Researcher: The target is an antitoxin SocA-like Panacea domain-containing protein from Bacteroidota, possibly just one domain of it. Its site spans helices, strands and loops, and the binder is an 87-residue helical minibinder.

Target sequence: MPYSAAVIAYAFVKRGIKEGKPVTQMKLQKMVYFAHGYHLAMYGAPLIEEEFEAWKYGPVIPSIYRRYQLYGSEEINDLELIFDVSDLETALLNLSYEAHDAIDYTWEATKNLSAVQLSAWTHKAGSPWAEAFKPDVKSIPIKNDRIGQYFTGFLSN

Starting binder: NNSSANDLFKKIQKEFEDDEDFLIFILLFLDIIDEFDVDVENLDEEDLEELVDKVEEYMKEEFGFSEEDAKEFAENFKEFVEKLKKQ

The two are predicted to dock like this:
Amino acid sequence: MPYSAAVIAYAFVKRGIKEGKPVTQMKLQKMVYFAHGYHLAMYGAPLIEEEFEAWKYGPVIPSIYRRYQLYGSEEINDLELIFDVSDLETALLNLSYEAHDAIDYTWEATKNLSAVQLSAWTHKAGSPWAEAFKPDVKSIPIKNDRIGQYFTGFLSN
Amino acid sequence: NNSSANDLFKKIQKEFEDDEDFLIFILLFLDIIDEFDVDVENLDEEDLEELVDKVEEYMKEEFGFSEEDAKEFAENFKEFVEKLKKQ
Repeated sequence: MPYSAAVIAYAFVKRGIKEGKPVTQMKLQKMVYFAHGYHLAMYGAPLIEEEFEAWKYGPVIPSIYRRYQLYGSEEINDLELIFDVSDLETALLNLSYEAHDAIDYTWEATKNLSAVQLSAWTHKAGSPWAEAFKPDVKSIPIKNDRIGQYFTGFLSN
Repeated sequence: NNSSANDLFKKIQKEFEDDEDFLIFILLFLDIIDEFDVDVENLDEEDLEELVDKVEEYMKEEFGFSEEDAKEFAENFKEFVEKLKKQ
């Protein structure tokens, strides 16, 4: 069963605080995207229940932005502005082994990369975003099958 | 300074609260300023023009923007930096 993107995003926020590497909103979007792609490639199933949308600046889950918008441009150093923390904590206890693997792999692969570097990477020619994106069309979904195919090739190296 | 940049973002957020695509776009400008290690307070006009040229090329080379889109992005970025300097 896929998870709410909010739970997966929250996992990365907590990891950042714990390791002294707090994330920003923009970096969070790309980490969730990477984890979802990893899970699709490795396990053949979506990690999150939402679909990524092809926005001008990369793959986006709008609900992640809305949940973390009160932090603005700042690093997420605490949990004070996060809604429903008790429910998110409970949901974290129910993460599968496969979800943990995707989160752990993604954290190690991306923790030292900037949000700009990750965003640029999502724009590469032949990427799932590049195939879906159309100027002047809002909210185009990026298909999970394409994300999974892309990450399968990426992770084989 | 996170506080100054975040103050500007919150002013823009209040004015454009229903345009989420635009607000995420502004966050990208702030991330670019950080990526290029820009000292906004001490940026003179010549340094600003050089920065804008670098950003334009970065958007073409790394983000795959067309010549037109990269130029438009760089001009909007320049205006944003000028507003941030006024802070």

How do they meet?

Modeller: All the structures and outcomes here come from computation, with nothing measured. The binder's second helix lies across target M26, W55, Y57, V60 and Y65. Its first helix reaches target G72 to E74, and its third rests against target V116 to H123. Each mutant is compared with the parent sequence, meaning the best design so far.

Researcher: Does N1→S + G64→N in the binder improve affinity?

Modeller: Yes, predicted affinity improves. Position 1 has no stable contact either way. In the loop after the third helix, N64 brushes target H123, K124 and A125, where glycine made no lasting contact. That added reach may help, though the mutations aren't tested separately. Both enter the parent sequence.

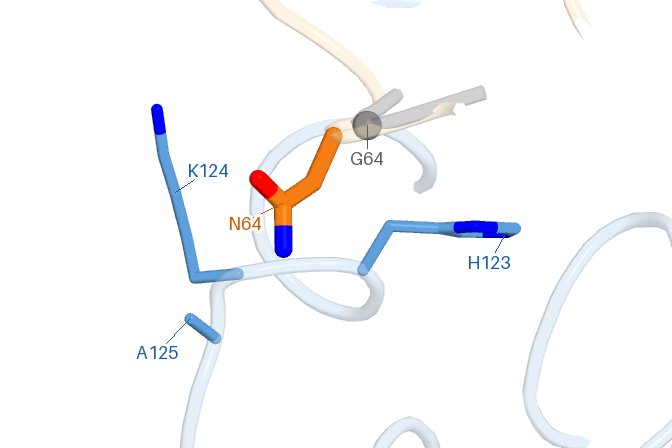
G64→N beside target H123, K124 and A125, with the old side chain gray, the new one orange and target residues blue. Each close-up shows one of several predicted models, with close polar atoms joined by dashes; the discussion ignores those that don't recur across predictions.

Researcher: Does N6→H + F9→A bind more tightly than the parent sequence?

Modeller: No, it is predicted to bind far less tightly, with no reliable placement. In the first helix, N6 hydrogen-bonds to target S73 and E74, while F9 rests on target G72. Glycine leaves room for a ring to lie against the backbone, which alanine probably cannot replace. Histidine may also miss asparagine's hydrogen bonds.

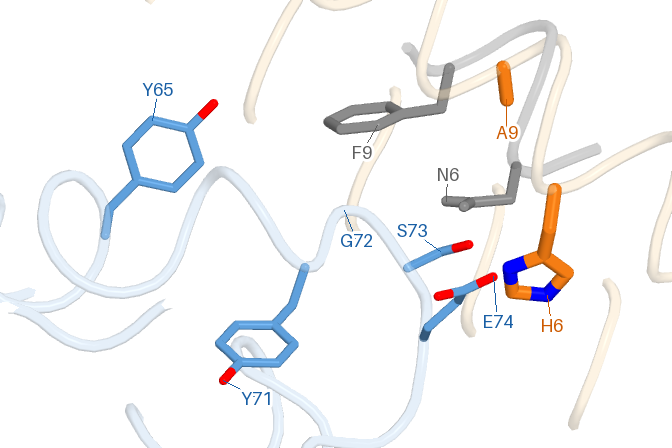
N6→H + F9→A, overlaid on the earlier design's pose, near target Y65 and G72 to E74.

Researcher: Should E20→R + F25→L + E62→I bind worse?

Modeller: Yes, far worse in the prediction, and its docking is uncertain. E20, in the second helix, lies against target W55 and Y65 and forms a salt bridge with target R66, so arginine could bring repulsion. F25's contact with target K56 and E62's light touch on target A120 may be disturbed too.

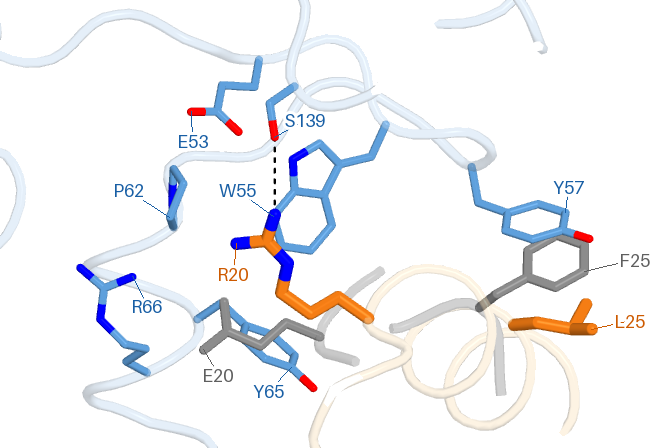
E20→R + F25→L near target W55, Y57, Y65 and R66.

Researcher: Is F9→L + I24→F + E35→F a gain in affinity?

Modeller: No, computed affinity falls sharply. L9 still covers target G72. In the second helix, F24 trades target Y57 for Q29, and F35 keeps target V116 and adds Q117 but loses glutamate's hydrogen bond to S114. Binder K10 and Q13 also lose hydrogen bonds. Those polar losses may matter, but no single mutation can be blamed.

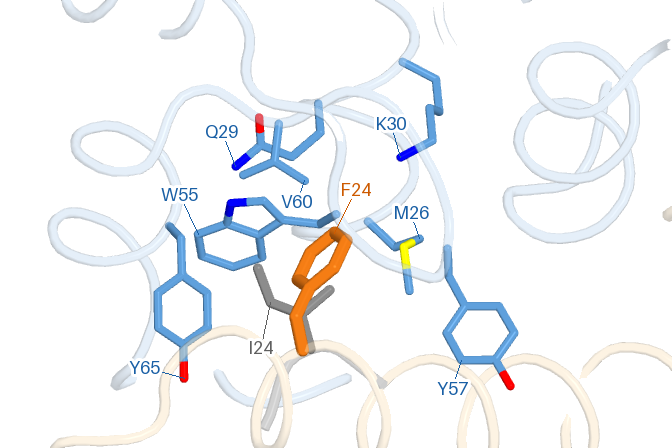
I24→F among target M26, Q29, W55, Y57, V60 and Y65.

Researcher: Is L28→I + E35→R likely to strengthen binding?

Modeller: No, it is expected to weaken it greatly, and no convincing complex emerges. L28, in the second helix, leans on target Y57, where isoleucine's earlier branch may fit poorly. Arginine reverses the charge at 35 and cannot accept a hydrogen bond from target S114 as glutamate can.

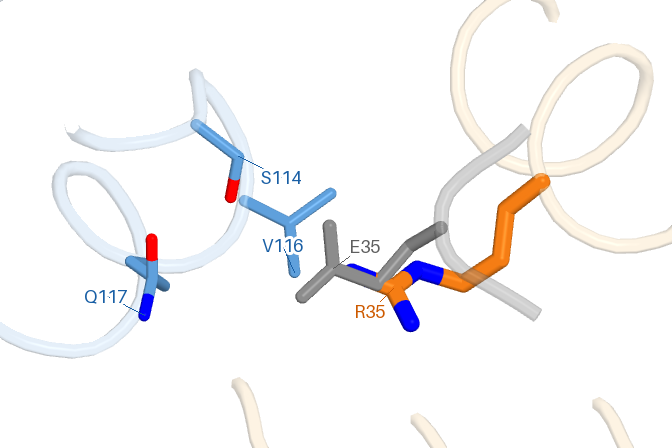
E35→R near target S114, V116 and Q117.

Researcher: What is your verdict on Q13→F + N64→D + F65→L?

Modeller: Unfavourable; predicted binding goes down. In the first helix, Q13 hydrogen-bonds to target Y65 and the Q69 backbone, whereas F13 only rests against Q69 and L70. D64 gains a hydrogen bond to the target A125 backbone, and neighbouring L65 grazes target Y57 and H123. These gains may not repay the lost glutamine bonds.

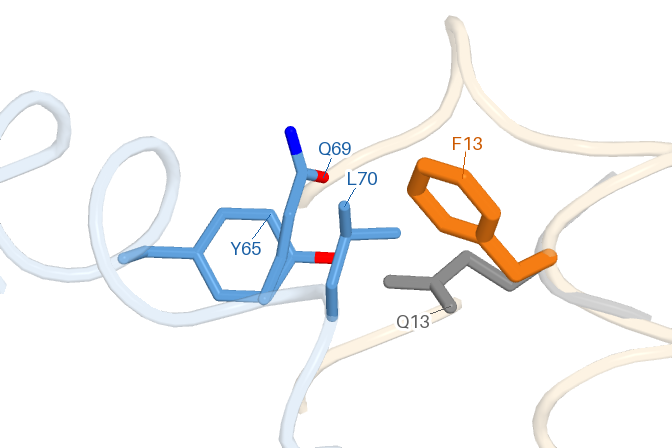
Q13→F beside target Y65, Q69 and L70.

Researcher: Does E20→Y + L23→I + E62→T improve affinity?

Modeller: No, modelled affinity drops steeply, and the binder's position is unresolved. Tyrosine gives up the salt bridge to target R66 and may be too bulky beside W55. L23 lies against target Y65 and E62 skims A120. Their replacements are both beta-branched, which tends to suit helices less well.

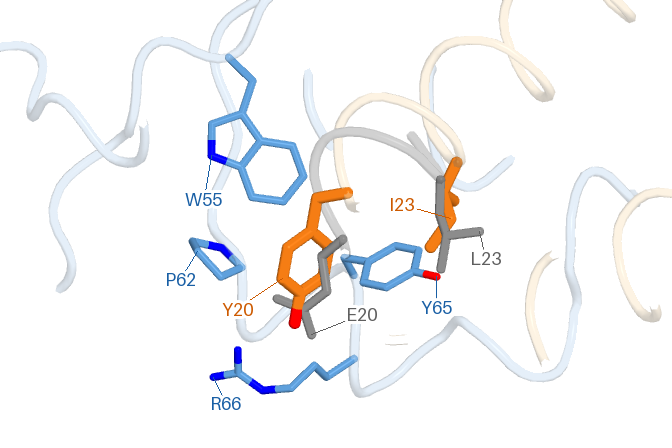
E20→Y + L23→I near target W55, P62, Y65 and R66.

Researcher: Does E20→K + N64→A bind more tightly?

Modeller: No, far less tightly by prediction, without a trustworthy pose. Lysine, like arginine, would put a positive charge near target R66, a plausible cause. Alanine also removes the amide from the position that brushes target H123 to A125.

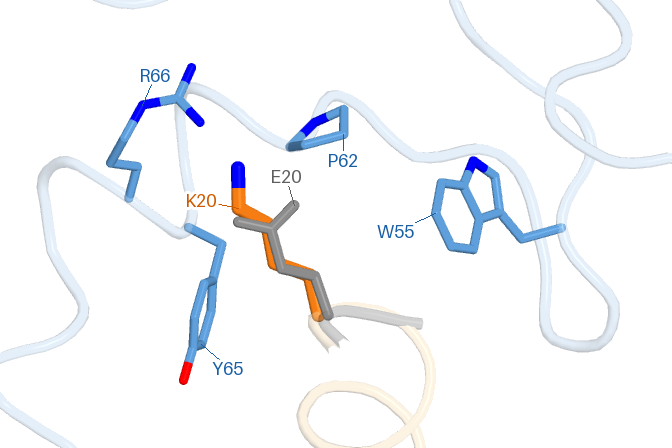
E20→K near target W55, P62, Y65 and R66.

Researcher: Should I24→L + E35→S + E62→I bind worse?

Modeller: Yes, it is expected to be far worse, and the docking is doubtful. I24 nestles among target M26, W55, Y57, V60 and Y65, where shape may count as much as hydrophobicity. Serine may be too short to reach target S114, and isoleucine changes the edge near A120. Any of these could contribute.

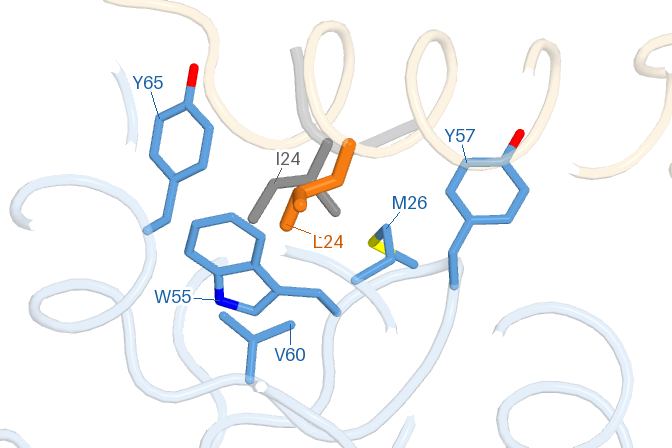
I24→L among target M26, W55, Y57, V60 and Y65.

Researcher: Is K10→L + E20→L a gain in affinity?

Modeller: Yes, predicted affinity rises. In the first helix, L10 exchanges lysine's hydrogen bond to the target L70 backbone for light contact with Q69, L70 and G72. L20 loses the R66 salt bridge but sits against target W55, P62 and Y65. That ring-lined patch plausibly prefers a medium hydrophobic side chain, though credit belongs to the pair. Both join the parent sequence.

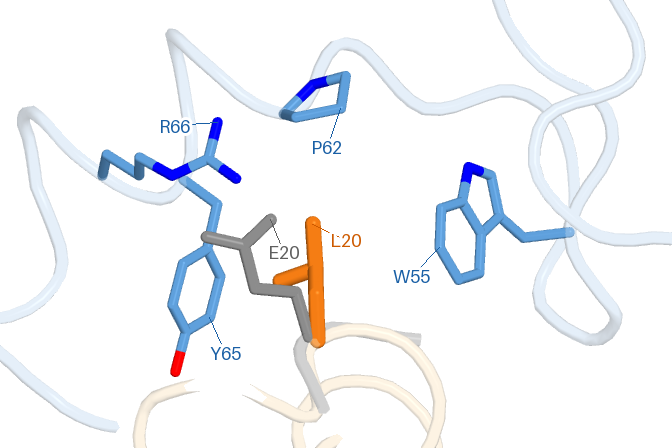
E20→L beside target W55, P62, Y65 and R66.

Researcher: Is L27→G + F63→I likely to strengthen binding?

Modeller: No, the prediction is much weaker binding, with no dependable pose. L27 covers target M26, Y65 and S73; glycine would leave a gap and could loosen the second helix. F63, ending the third helix, spans target V116, S119, A120 and H123, a stretch isoleucine may be too short to cover.

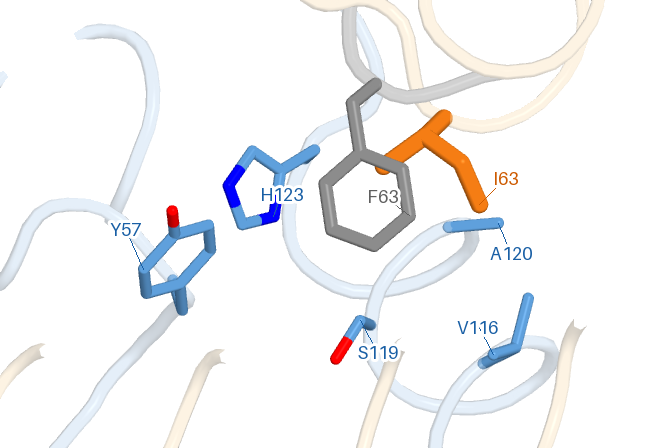
F63→I near target V116, S119, A120 and H123.

Researcher: What is your verdict on L10→E + D19→S?

Modeller: Strongly unfavourable; computed binding falls and the placement is uncertain. L10 only brushes target Q69, L70 and G72, and loop residue D19 only grazes target K138. Such light contacts don't explain so large a loss, although aspartate might help stabilise the start of the second helix.

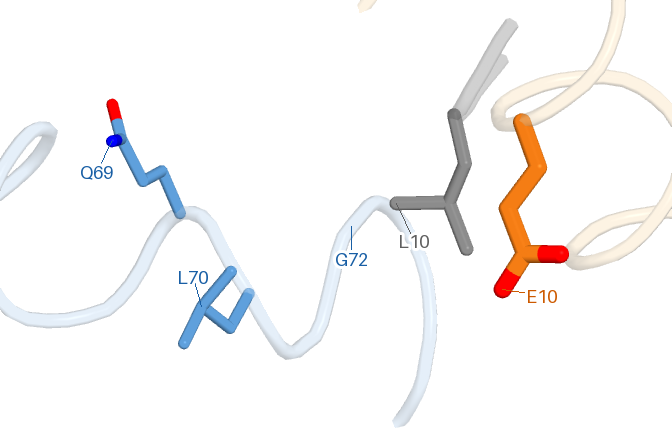
L10→E, overlaid on the earlier design's pose, near target Q69, L70 and G72.

Researcher: Does L10→I + L20→N + L23→K improve affinity?

Modeller: No, predicted affinity drops heavily. I10 has no lasting contact, and N20 keeps target W55 but loses P62 and Y65. K23 still reaches Y65, now bringing a charge, while binder Q13 lets go of target Q69. The aromatic patch probably suffers from having polar partners replace leucines.

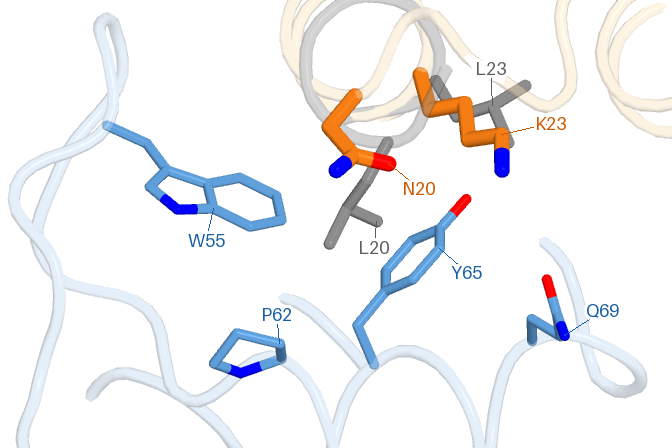
L20→N + L23→K near target W55, P62, Y65 and Q69.

Researcher: Does L27→M + F65→L bind more tightly?

Modeller: No, it is modelled as binding far less tightly. M27 retains target M26 and Y65 but loses S73. L65 grazes target K56 and Y57 as well as H123, which phenylalanine already skimmed. These small shifts hardly explain the drop; the binder's own packing may be affected.

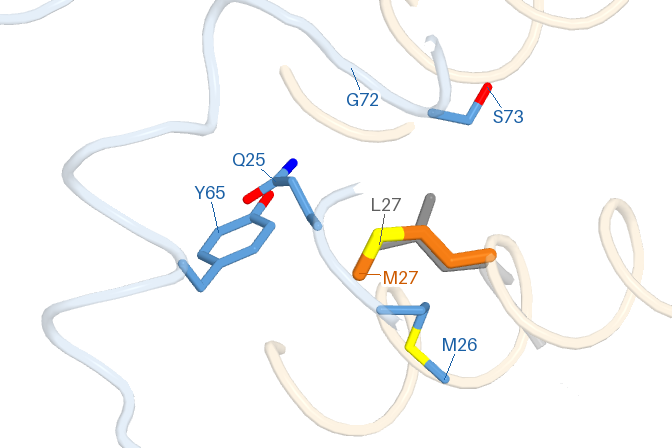
L27→M near target Q25, M26, Y65, G72 and S73.

Researcher: Should L30→F + F63→M bind worse?

Modeller: Yes, far worse is the prediction. In the second helix, F30 presses on target S73, which leucine only skimmed. M63 keeps target A120 but loses V116, S119 and H123. The larger ring may shift the binder, or methionine may fit poorly in this setting.

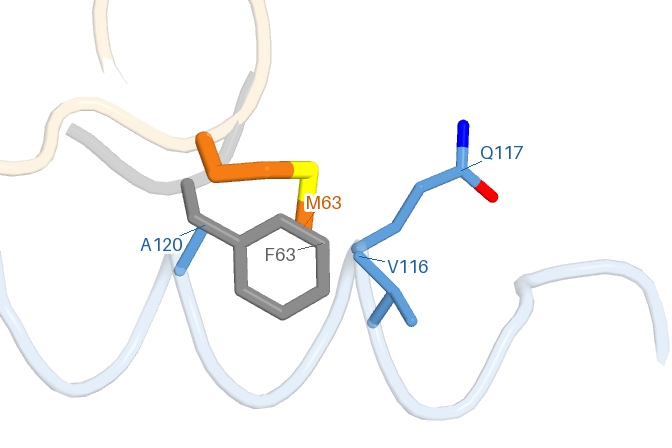
F63→M near target V116, Q117 and A120, with the old binder overlaid on the new pose.

Researcher: Is I24→F + F25→K + F63→M a gain in affinity?

Modeller: Yes, computed affinity improves. F24 gives up target Y57 and reaches Q25 and Q29 while holding M26, V60 and Y65. K25 moves that position's contact from target K56 to Y57, whose ring can suit lysine's long chain. M63 covers target S119, A120 and H123. I24→F and F63→M each appeared in a losing mutant, so their value may depend on their companions. All three enter the parent sequence.

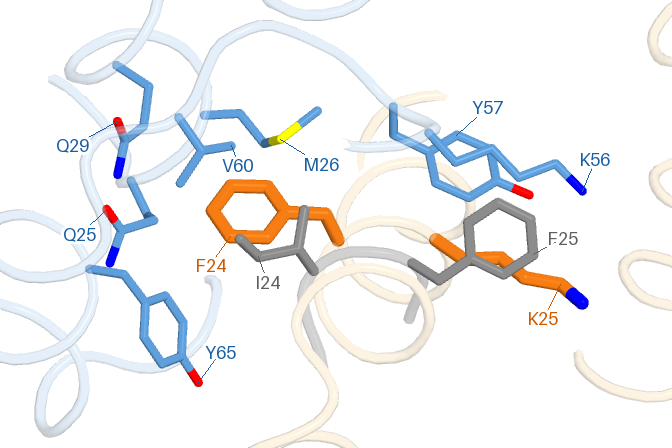
I24→F + F25→K among target Q25, M26, Q29, K56, Y57, V60 and Y65.

Researcher: Is F9→Y + E62→Q + L84→A likely to strengthen binding?

Modeller: No, it is expected to weaken it greatly. Y9 stays on target G72 and adds a hydrogen bond to Y65. Q62 still skims target A120 but loses H123, and position 84, in the fourth helix, has no stable target contact either way. The contacts alone don't account for the loss.

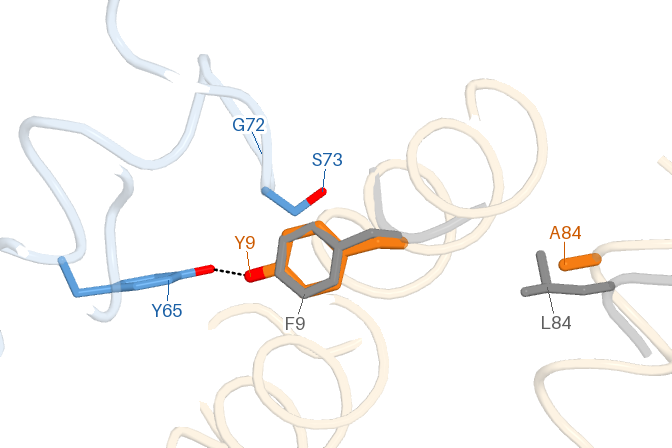
F9→Y + L84→A, with target Y65, G72 and S73 shown.

Researcher: What is your verdict on E62→Q + L84→A?

Modeller: Unfavourable; predicted binding goes down, though less than with F9→Y included. Q62 again loses its touch on target H123, and alanine at 84 might weaken the binder's fold. The comparison suggests that tyrosine at 9 carries its own cost despite the hydrogen bond, perhaps because its hydroxyl sheds water on binding.

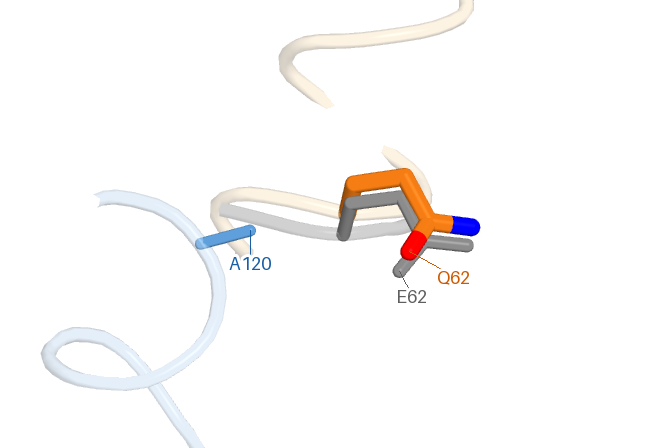
E62→Q beside target A120.

Researcher: Which design comes out best overall?

Modeller: The one carrying N1→S + K10→L + E20→L + I24→F + F25→K + F63→M + G64→N. It is predicted to bind far better than the starting binder, with a confidently modelled interface.

Final binder: SNSSANDLFLKIQKEFEDDLDFLFKILLFLDIIDEFDVDVENLDEEDLEELVDKVEEYMKEEMNFSEEDAKEFAENFKEFVEKLKKQ

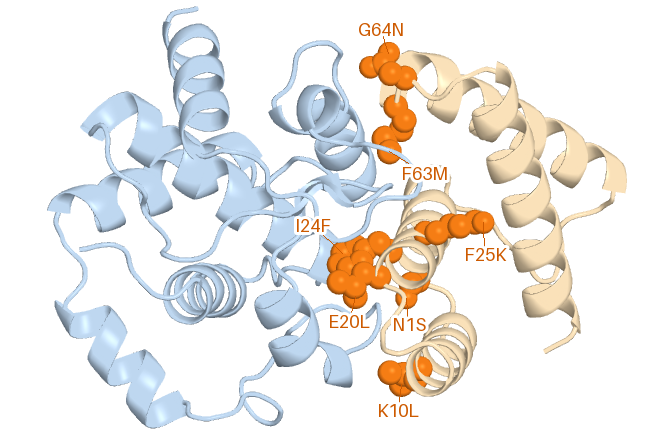
The whole final complex, with the target pale blue, the binder pale orange and side chains that differ from the start as orange spheres.

Researcher: What does this target want from a binder?

Modeller: The predictions favor a hydrophobic second helix: binder L20 and L23 on the target patch of W55, P62 and Y65, with F24, L27 and L28 around target M26, V60 and Y57, and K25 alongside Y57. At the flanks, they favor plain phenylalanine at binder 9 over target G72, leucine at 10, and M63 and N64 near target H123. Polar anchors remain at binder N6, Q13 and E35, hydrogen-bonding to target S73, Y65 and S114 respectively.

They disfavor mutants with positive, small polar or bulky aromatic side chains at binder 20, shortened side chains at 9 or 27, or replacements for those anchors. Most of this evidence comes from combined mutations, so the preferences are tentative for any one position, and an extra contact alone does not ensure better predicted binding.